The target was general stress protein 26 (GSP26): MNKTELEQNIVKALKNNPFCSFSTVENGKPKSRYMALFNDGMNIHLATNRRTHKVEELENNPNVSLLLGYEAGGSKEVVEIEGTCEVTKNENLREEVWNDELKAWFDGPNDPNYVILDITPVRIEYTGKDHEHQVWEQ

The starting design was a 64-residue minibinder: DQEEIEKLEEIISLLEKAAKLAFELYKMAEKDDDSINMDRAENLYFKIRLDIWQTEKMLAEARQ

Modelled complex:
Amino acid sequence: MNKTELEQNIVKALKNNPFCSFSTVENGKPKSRYMALFNDGMNIHLATNRRTHKVEELENNPNVSLLLGYEAGGSKEVVEIEGTCEVTKNENLREEVWNDELKAWFDGPNDPNYVILDITPVRIEYTGKDHEHQVWEQ
Amino acid sequence: DQEEIEKLEEIISLLEKAAKLAFELYKMAEKDDDSINMDRAENLYFKIRLDIWQTEKMLAEARQ
């Protein structure tokens, strides 16, 4: 599978798996929680409140891991992403991610607590439905 | 199977009520500026949302 085909499969898998396990590092120890994932092609974002503890963790250590698609029985495609995360209030990113589901969480895309977790992937491991394993590297 | 469909619909209804409660816990933590419990409630909420999403897929398959 060439790199373009692999990226197309990754993008499709991100669209098909809108929730991820998102891992951060605090004092050398892993911390994980579930979050909604948003993507535009290979551009990967999450949204959170800047006042959450995970934002403090990311400000101290930007290294992250995301796991998507894992189900009991292991019968679906799986995406594992290793990379870094920037916490940003970038207006274009906040508008791009903004949707009706966020209205319960924030007072519009300009809410000062609404921040984007902008993911820069370094390595992505993709496991297809036929158990084919592929590695994407930046 | 209609019985399977009805059970899946009931599971989704119960999970939606649980997600609402998890969101209320988040709002309580937010009012208290409790960053740790904001994360815990947010995590609980999205775990439930994932279960809803997966159960909805089972329901769609059962209706085929």
């Amino acid at each position: 599978m060439n790199k373009t085909e692999l990226e197309q499969n990754i993008v499709k898998a991100l669209k098909n798996n809108p929730f991820c396990s998102f891992s951060t590092v605090e004092n050398g120890k892993p911390k994980s929680r579930y979050m909604a994932l948003f993507n535009d092609g290979m551009n990967i974002h999450l949204a959170t409140n800047r006042r959450t503890h995970k934002v403090e963790e990311l400000e101290n250590n930007p290294n992250v891991s995301l796991l998507l698609g894992y189900e009991a029985g292991g019968s679906k495609e799986v995406v594992e992403i290793e990379g870094t995360c920037e916490v940003t209030k970038n207006e274009n990113l906040r508008e791009e991610v903004w949707n009706d589901e966020l209205k319960a969480w924030f007072d519009g895309p300009n809410d000062p607590n609404y921040v984007i977790l902008d993911i820069t992937p370094v390595r992505i491991e993709y496991t297809g439905k036929d158990h084919e394993h592929q590695v994407w590297e930046q | 199977d209609q019985e399977e469909i009805e059970k899946l619909e009931e599971i989704i209804s119960l999970l939606e009520k649980a997600a609402k409660l998890a969101f209320e816990l988040y709002k309580m933590a937010e009012k208290d500026d409790d960053s740790i419990n904001m994360d815990r409630a947010e995590n609980l909420y999205f775990k439930i949302r994932l279960d809803i999403w997966q159960t909805e897929k089972m329901l769609a398959e059962a209706r085929q």

The site had two chemically different parts. One was largely hydrophobic, formed by the target's Phe19, Tyr34, Met35 and Ala36 on strands and Trp105 on a helix. The other was a polar stretch from the target's Thr48 to Lys54, with positive charges at Arg51 and Lys54. The binder laid its second helix across both, supported by its first helix and the connecting loop. All structures and binding outcomes described here were computed, and none was measured. Each mutant was built on the best design so far, called the parent, and compared with it.

The first mutant, aspartate 39 to threonine with phenylalanine 46 to arginine, was predicted to bind far more weakly than the parent. The binder's Asp39 had formed a salt bridge with the target's Lys54 and hydrogen bonds to the backbone of His53 and Lys54, while the binder's Phe46 had sat among the hydrophobic residues. The mutant could not be placed reliably on the target. Removing a charge from the polar part and adding one to the hydrophobic part may both have hurt.

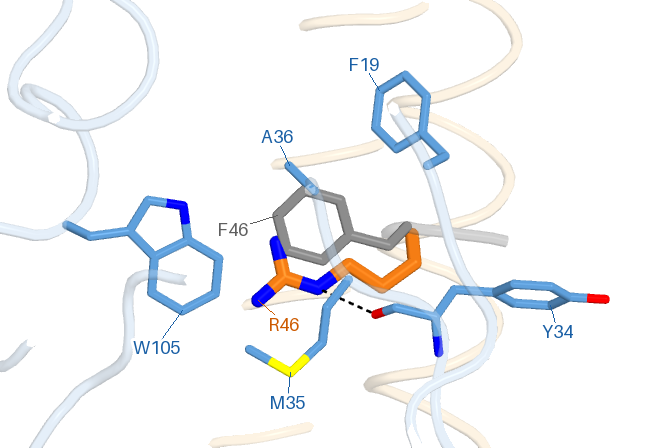
Phenylalanine 46 to arginine, with the old side chain in gray, the new one in orange, and the target's Phe19, Tyr34, Met35, Ala36 and Trp105 in blue. The close-ups each come from a single predicted structure, whose polar contacts are dashed; the discussion ignores those that don't recur across predictions.

With phenylalanine 23 to glutamine and aspartate 39 to isoleucine, the modelled grip was much looser. Phe23, on the binder's first helix, had rested against the target's Ala104 and Trp105. No trustworthy complex emerged, but glutamine is a poor substitute for a hydrophobic ring, and an isoleucine side chain can make none of aspartate's polar bonds.

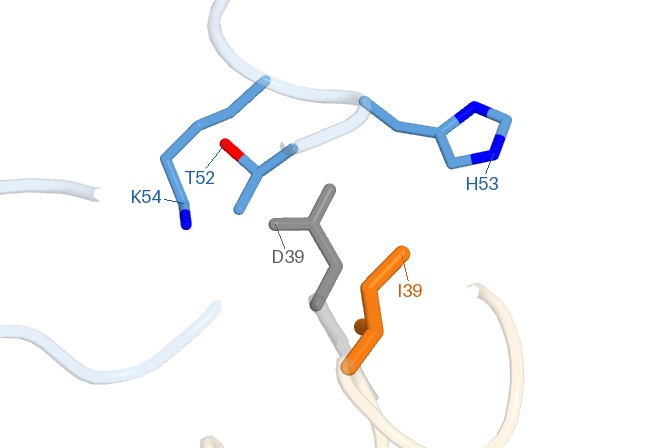
Aspartate 39 to isoleucine, beside the target's Thr52, His53 and Lys54.

Changing glutamate 30 to aspartate and methionine 38 to aspartate was predicted to be very detrimental to binding. The binder's Asp30 kept glutamate's bonds to the target's Asn49 and Arg51. The binder's Met38, however, had lain against the target's Asn49, Arg51 and Thr52, and its short, charged replacement only grazed Thr52. That lost packing seemed the likelier cause, although the two replacements were not separated.

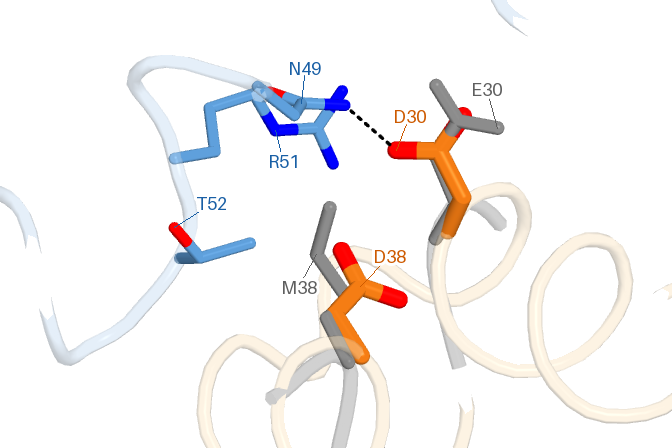
Glutamate 30 and methionine 38 each to aspartate, with the target's Asn49, Arg51 and Thr52.

After asparagine 43 to tyrosine and leucine 50 to aspartate, predicted affinity was greatly reduced. The new tyrosine touched the target's Ser32 and Arg33 but lacked asparagine's hydrogen bond to the backbone of Tyr34. The new aspartate kept leucine's contact with the target's Phe19 and lost the one with Tyr34. Both the missing bond and a charge beside an aromatic surface plausibly contributed.

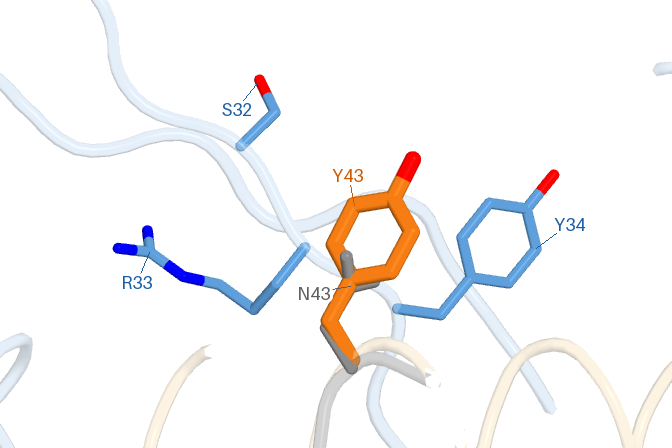
Asparagine 43 to tyrosine, near the target's Ser32, Arg33 and Tyr34.

When serine 35 to histidine was tried with glutamate 42 to histidine, computed binding dropped sharply. The binder's Ser35 had sat close against the target's Thr52 and His53, and its Glu42 had made a hydrogen bond to the target's Thr48 and a salt bridge with Lys54. The mutant's position was too uncertain to read contacts from, leaving crowding at 35 and the lost charge at 42 as possibilities.

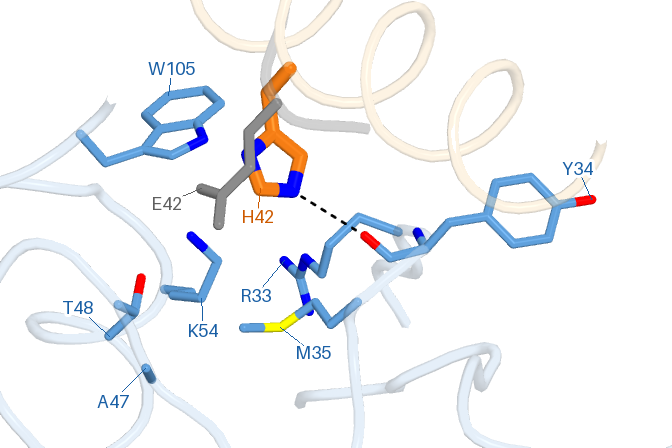
Glutamate 42 to histidine, among target residues including Thr48, Lys54 and Trp105.

The mutant carrying isoleucine 36 to tyrosine and tyrosine 45 to serine was expected to bind much more weakly than the parent. The binder's Ile36 had leaned on the target's His53, which tyrosine hardly touched. The binder's Ser45 still met the target's Trp105, though presumably with much less surface than an aromatic ring had offered.

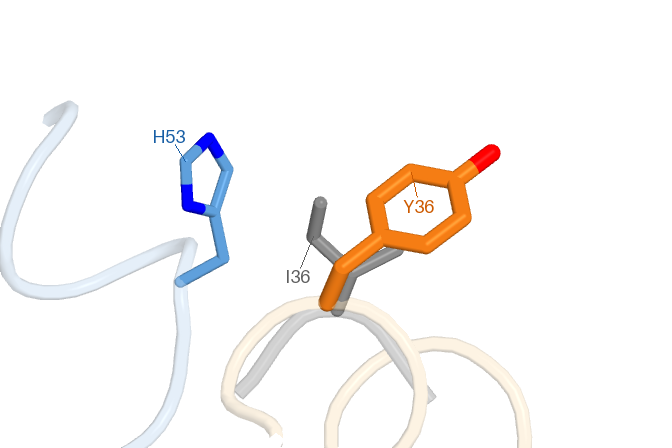
Isoleucine 36 to tyrosine, next to the target's His53.

With aspartate 39 to histidine and phenylalanine 46 to tyrosine, the predicted hold was far looser, and no dependable binding arrangement was found. Histidine removed the negative charge facing the target's Lys54. Tyrosine added only a hydroxyl, but burying one among hydrophobic groups can be costly. Its share of the loss could not be separated from that of the histidine.

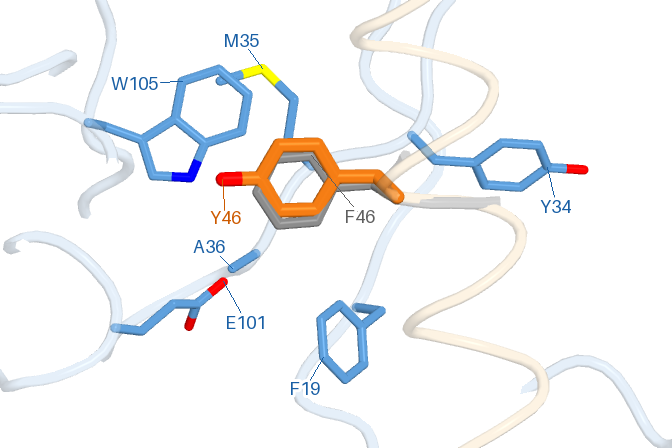
Phenylalanine 46 to tyrosine, with the target's Phe19, Tyr34, Met35, Ala36, Glu101 and Trp105.

Serine 35 to glycine together with asparagine 43 to serine was predicted to benefit binding. The binder's Gly35 gave up packing against the target's Thr52 and His53 but kept the backbone-to-backbone hydrogen bond with His53. Its Ser43 preserved both the contact with the target's Arg33 and the bond to the backbone of Tyr34. Elsewhere, the binder's Trp53 lost its packing against the target's Asn16 and Asn17. Smaller residues may have let the helix settle more comfortably, but the contacts themselves did not explain the gain. This mutant became the parent, carrying both replacements forward.

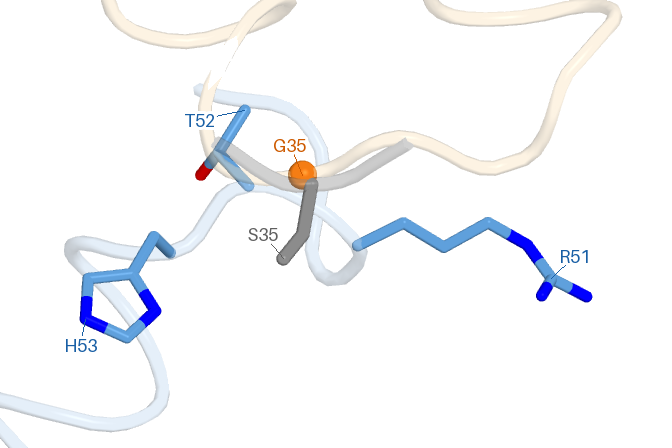
Serine 35 to glycine, beside the target's Arg51, Thr52 and His53.

Computed affinity after aspartate 39 to glycine and glutamate 42 to aspartate was reduced. Glycine lost the salt bridge and hydrogen bonds at the target's His53 and Lys54, merely brushing Thr52. The binder's Asp42 still paired with the target's Lys54 and touched Trp105 but, being one carbon shorter, apparently could not reach Thr48. The surviving salt bridge may have limited the damage.

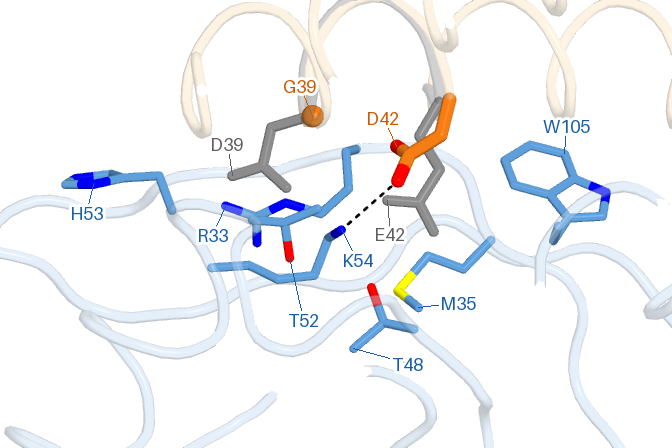
Aspartate 39 to glycine and glutamate 42 to aspartate, with target residues including Thr48, Thr52, His53 and Lys54.

Aspartate 39 to glutamine was tried with leucine 50 to tyrosine, and modelled binding fell steeply. Glutamine kept a hydrogen bond to the backbone of the target's Lys54 but lost the salt bridge and the bond to His53. Tyrosine stayed against the target's Phe19, trading contact with Tyr34 for hydrogen bonds to the backbone of Gly69 and Tyr70. Those new bonds apparently did not make up for the lost charge and packing.

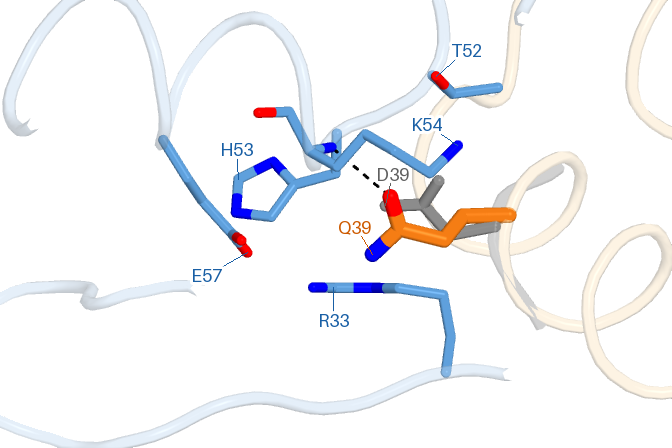
Aspartate 39 to glutamine, near the target's Arg33, Thr52, His53, Lys54 and Glu57.

The mutant with serine 43 to valine and tyrosine 45 to valine was predicted to bind far more weakly than the parent. The valines still touched the target's Arg33 and Trp105, respectively. Without a hydroxyl, however, position 43 lost its bond to the backbone of the target's Tyr34, and the binder's Glu42 also lost its bond to the target's Thr48. As with tyrosine at 43, packing alone seemed insufficient.

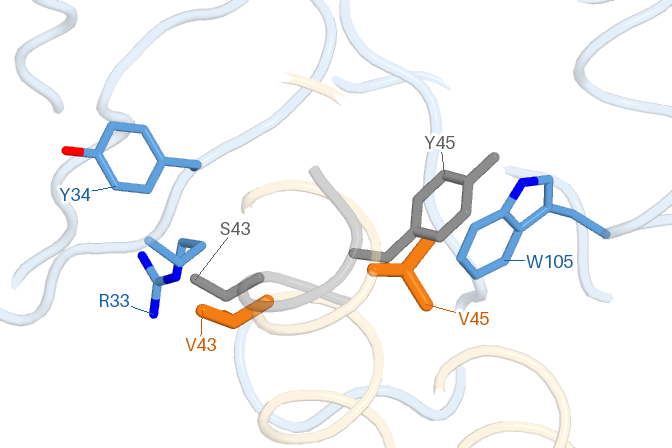
Serine 43 and tyrosine 45 each to valine, with the target's Arg33, Tyr34 and Trp105.

With glutamate 30 to lysine and isoleucine 36 to glutamate, the modelled grip was about as tight as before, and the parent was kept. Lysine lost the hydrogen bond to the target's Asn49, while the new glutamate maintained contact with the target's His53. Unless the effects cancelled, neither an acid at 30 nor a hydrophobic residue at 36 was essential.

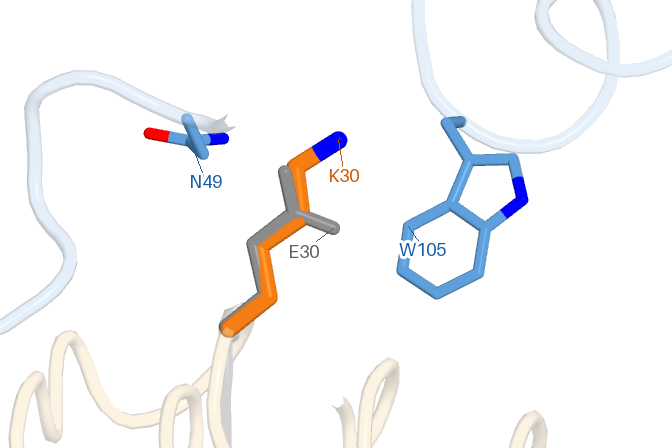
Glutamate 30 to lysine, near the target's Asn49 and Trp105.

Changing glutamate 30 to glutamine and glutamate 42 to lysine was expected to harm binding severely. Glutamine lost the bond to the target's Asn49, a loss the previous mutant had tolerated. Suspicion therefore fell on the binder's Lys42, which bonded to the backbone of the target's Ala47 but gave up Thr48 and the salt bridge with Lys54, bringing a positive charge to an already positive region.

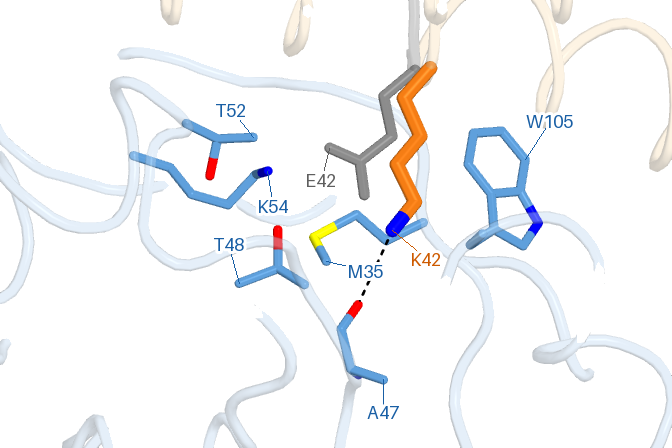
Glutamate 42 to lysine, among target residues including Ala47, Thr48, Lys54 and Trp105.

Predicted affinity was lower after tyrosine 45 to tryptophan and lysine 47 to serine. Both positions kept their target partners, Trp105 and Tyr34 respectively, but the binder's Phe46 lost contact with the target's Trp105. The larger ring at 45 may have disturbed its neighbour's packing.

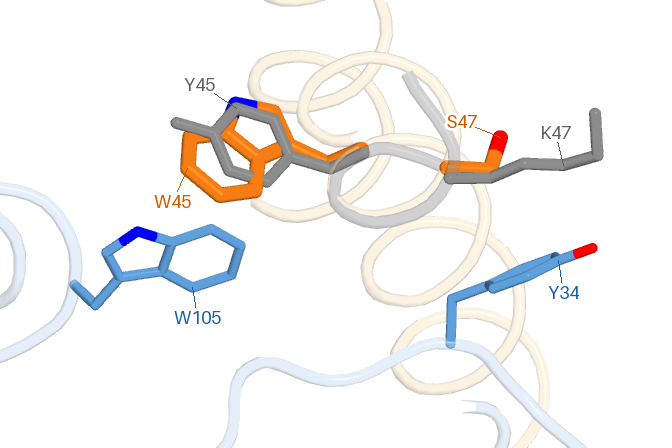
Tyrosine 45 to tryptophan and lysine 47 to serine, with the target's Tyr34 and Trp105.

When tyrosine 45 to tryptophan was paired with glutamine 54 to tyrosine, computed binding dropped. The binder's position 54 lost only a glancing contact with the target's Glu71, while its Phe46 again parted from the target's Trp105. Two mutants sharing a replacement, a lost contact and an outcome pointed to the tryptophan, though it was never tested alone.

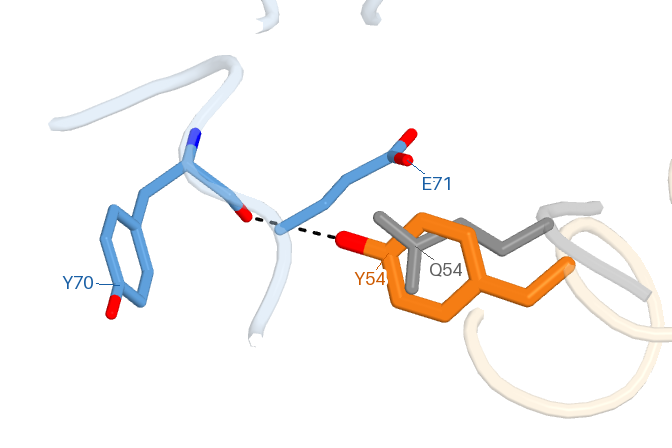
Glutamine 54 to tyrosine, near the target's Tyr70 and Glu71.

The mutant with leucine 14 to threonine and methionine 58 to arginine was predicted to bind more strongly than the parent. Neither position, one on each binder helix, made a steady contact with the target before or after, so direct contacts offered no explanation. An indirect effect on helix packing or overall charge was possible. Both replacements were kept in the new parent.

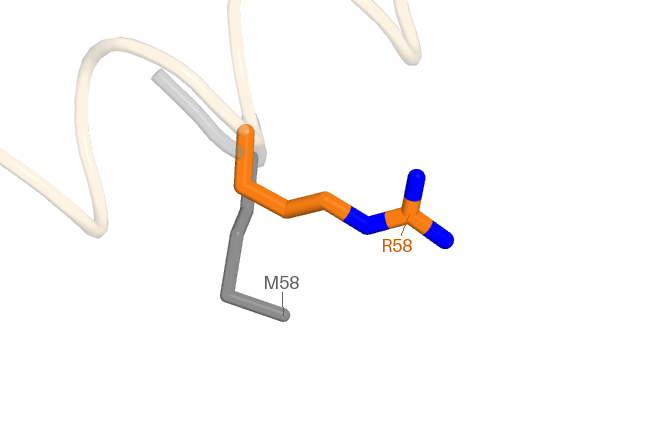
Methionine 58 to arginine, with no target residue close enough to be drawn.

With tyrosine 26 to glutamate and aspartate 33 to tyrosine, the predicted grip was looser. The binder's Glu26 still touched the target's Trp105 but lacked the hydrogen bond to Asn49, and the tyrosine in the binder's loop lost the salt bridge with the target's Arg51. The binder's Glu42 and Phe46 also came away from Trp105, and its Trp53 lost a bond to the backbone of the target's Asn16. A new bond from the binder's Lys27 to the target's Trp105 backbone apparently did not compensate.

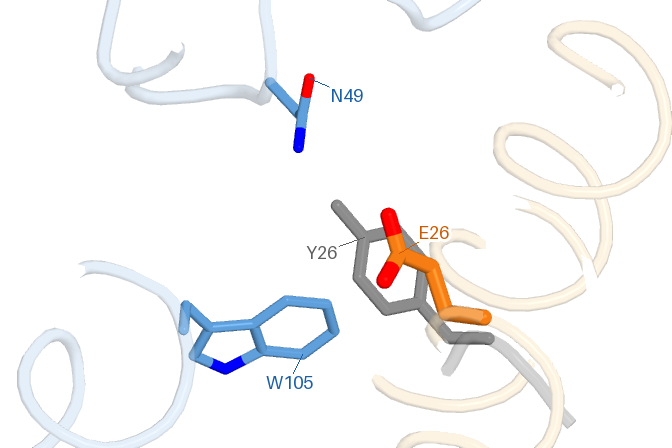
Tyrosine 26 to glutamate, beside the target's Asn49 and Trp105.

Tryptophan 53 to phenylalanine with glutamine 54 to asparagine was modelled as roughly neutral for binding, and the parent stayed. Phenylalanine could not hydrogen-bond to the backbone of the target's Asn16 but still covered Pro18 and Phe19, suggesting that ring packing mattered more than that bond. Asparagine gave up only a faint contact with the target's Glu71.

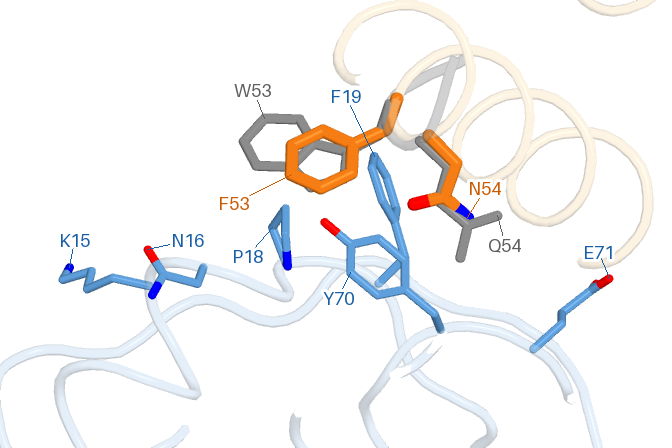
Tryptophan 53 to phenylalanine and glutamine 54 to asparagine, with target residues including Asn16, Pro18, Phe19 and Glu71.

After lysine 27 to alanine and glycine 35 to alanine, predicted affinity was essentially unchanged, and neither replacement was kept. The binder's Lys27 had only skimmed the target's Ala104, so there was little to lose. Its Ala35 retained the backbone bond to the target's His53 and added packing against Thr52 and His53, indicating room for a methyl group but no clear reward.

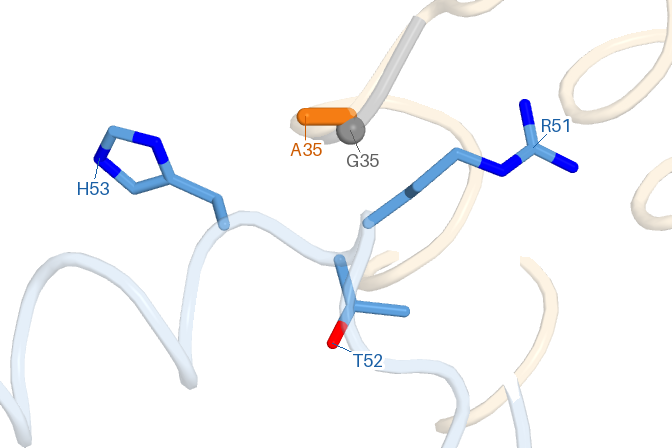
Glycine 35 to alanine, beside the target's Arg51, Thr52 and His53.

The best design overall combined leucine 14 to threonine, serine 35 to glycine, asparagine 43 to serine and methionine 58 to arginine. It was predicted to bind better than the starting design, with a confidently modelled interface.

Its sequence was: DQEEIEKLEEIISTLEKAAKLAFELYKMAEKDDDGINMDRAESLYFKIRLDIWQTEKRLAEARQ

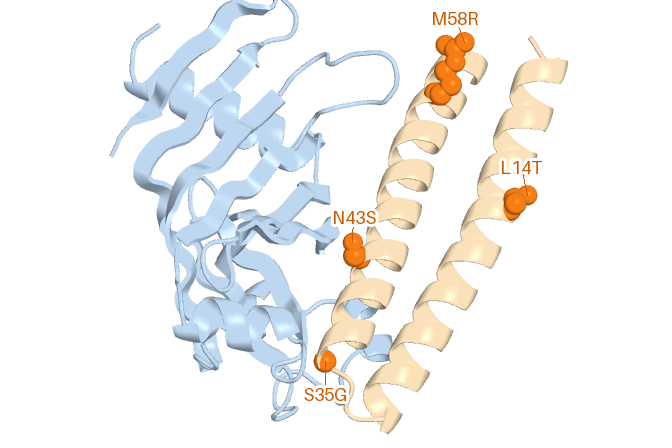
The whole final complex, with the target in pale blue, the binder in pale orange and the side chains that differ from the start as orange spheres.

Against the polar part of this target, the predictions favored acids at binder positions 39 and 42. Aspartate at 39 engaged the target's Lys54 and the adjacent backbone, and glutamate at 42 was long enough to reach both Lys54 and Thr48. Every mutant that altered either fared worse, although replacements always came in pairs, so these assignments remained inferences. Around them, the better binders had a tiny residue at 35, methionine at 38 and a small hydrogen-bonding side chain at 43. They also kept Tyr26 and Asp33, which engaged the target's Asn49 and Arg51.

Against the hydrophobic part, the predictions favored keeping the binder's Phe46, flanked by Phe23, Tyr45, Leu50 and an aromatic ring at 53. Binder positions 27, 30, 36 and 54 tolerated some change. The choices to avoid, as far as the modelling showed, were removing or reversing the charges facing the target's Lys54, placing charges at 46 or 50, shortening 38 to an acid, losing the hydrogen bond from 43, and exchanging the tyrosine at 45 for either a small residue or tryptophan.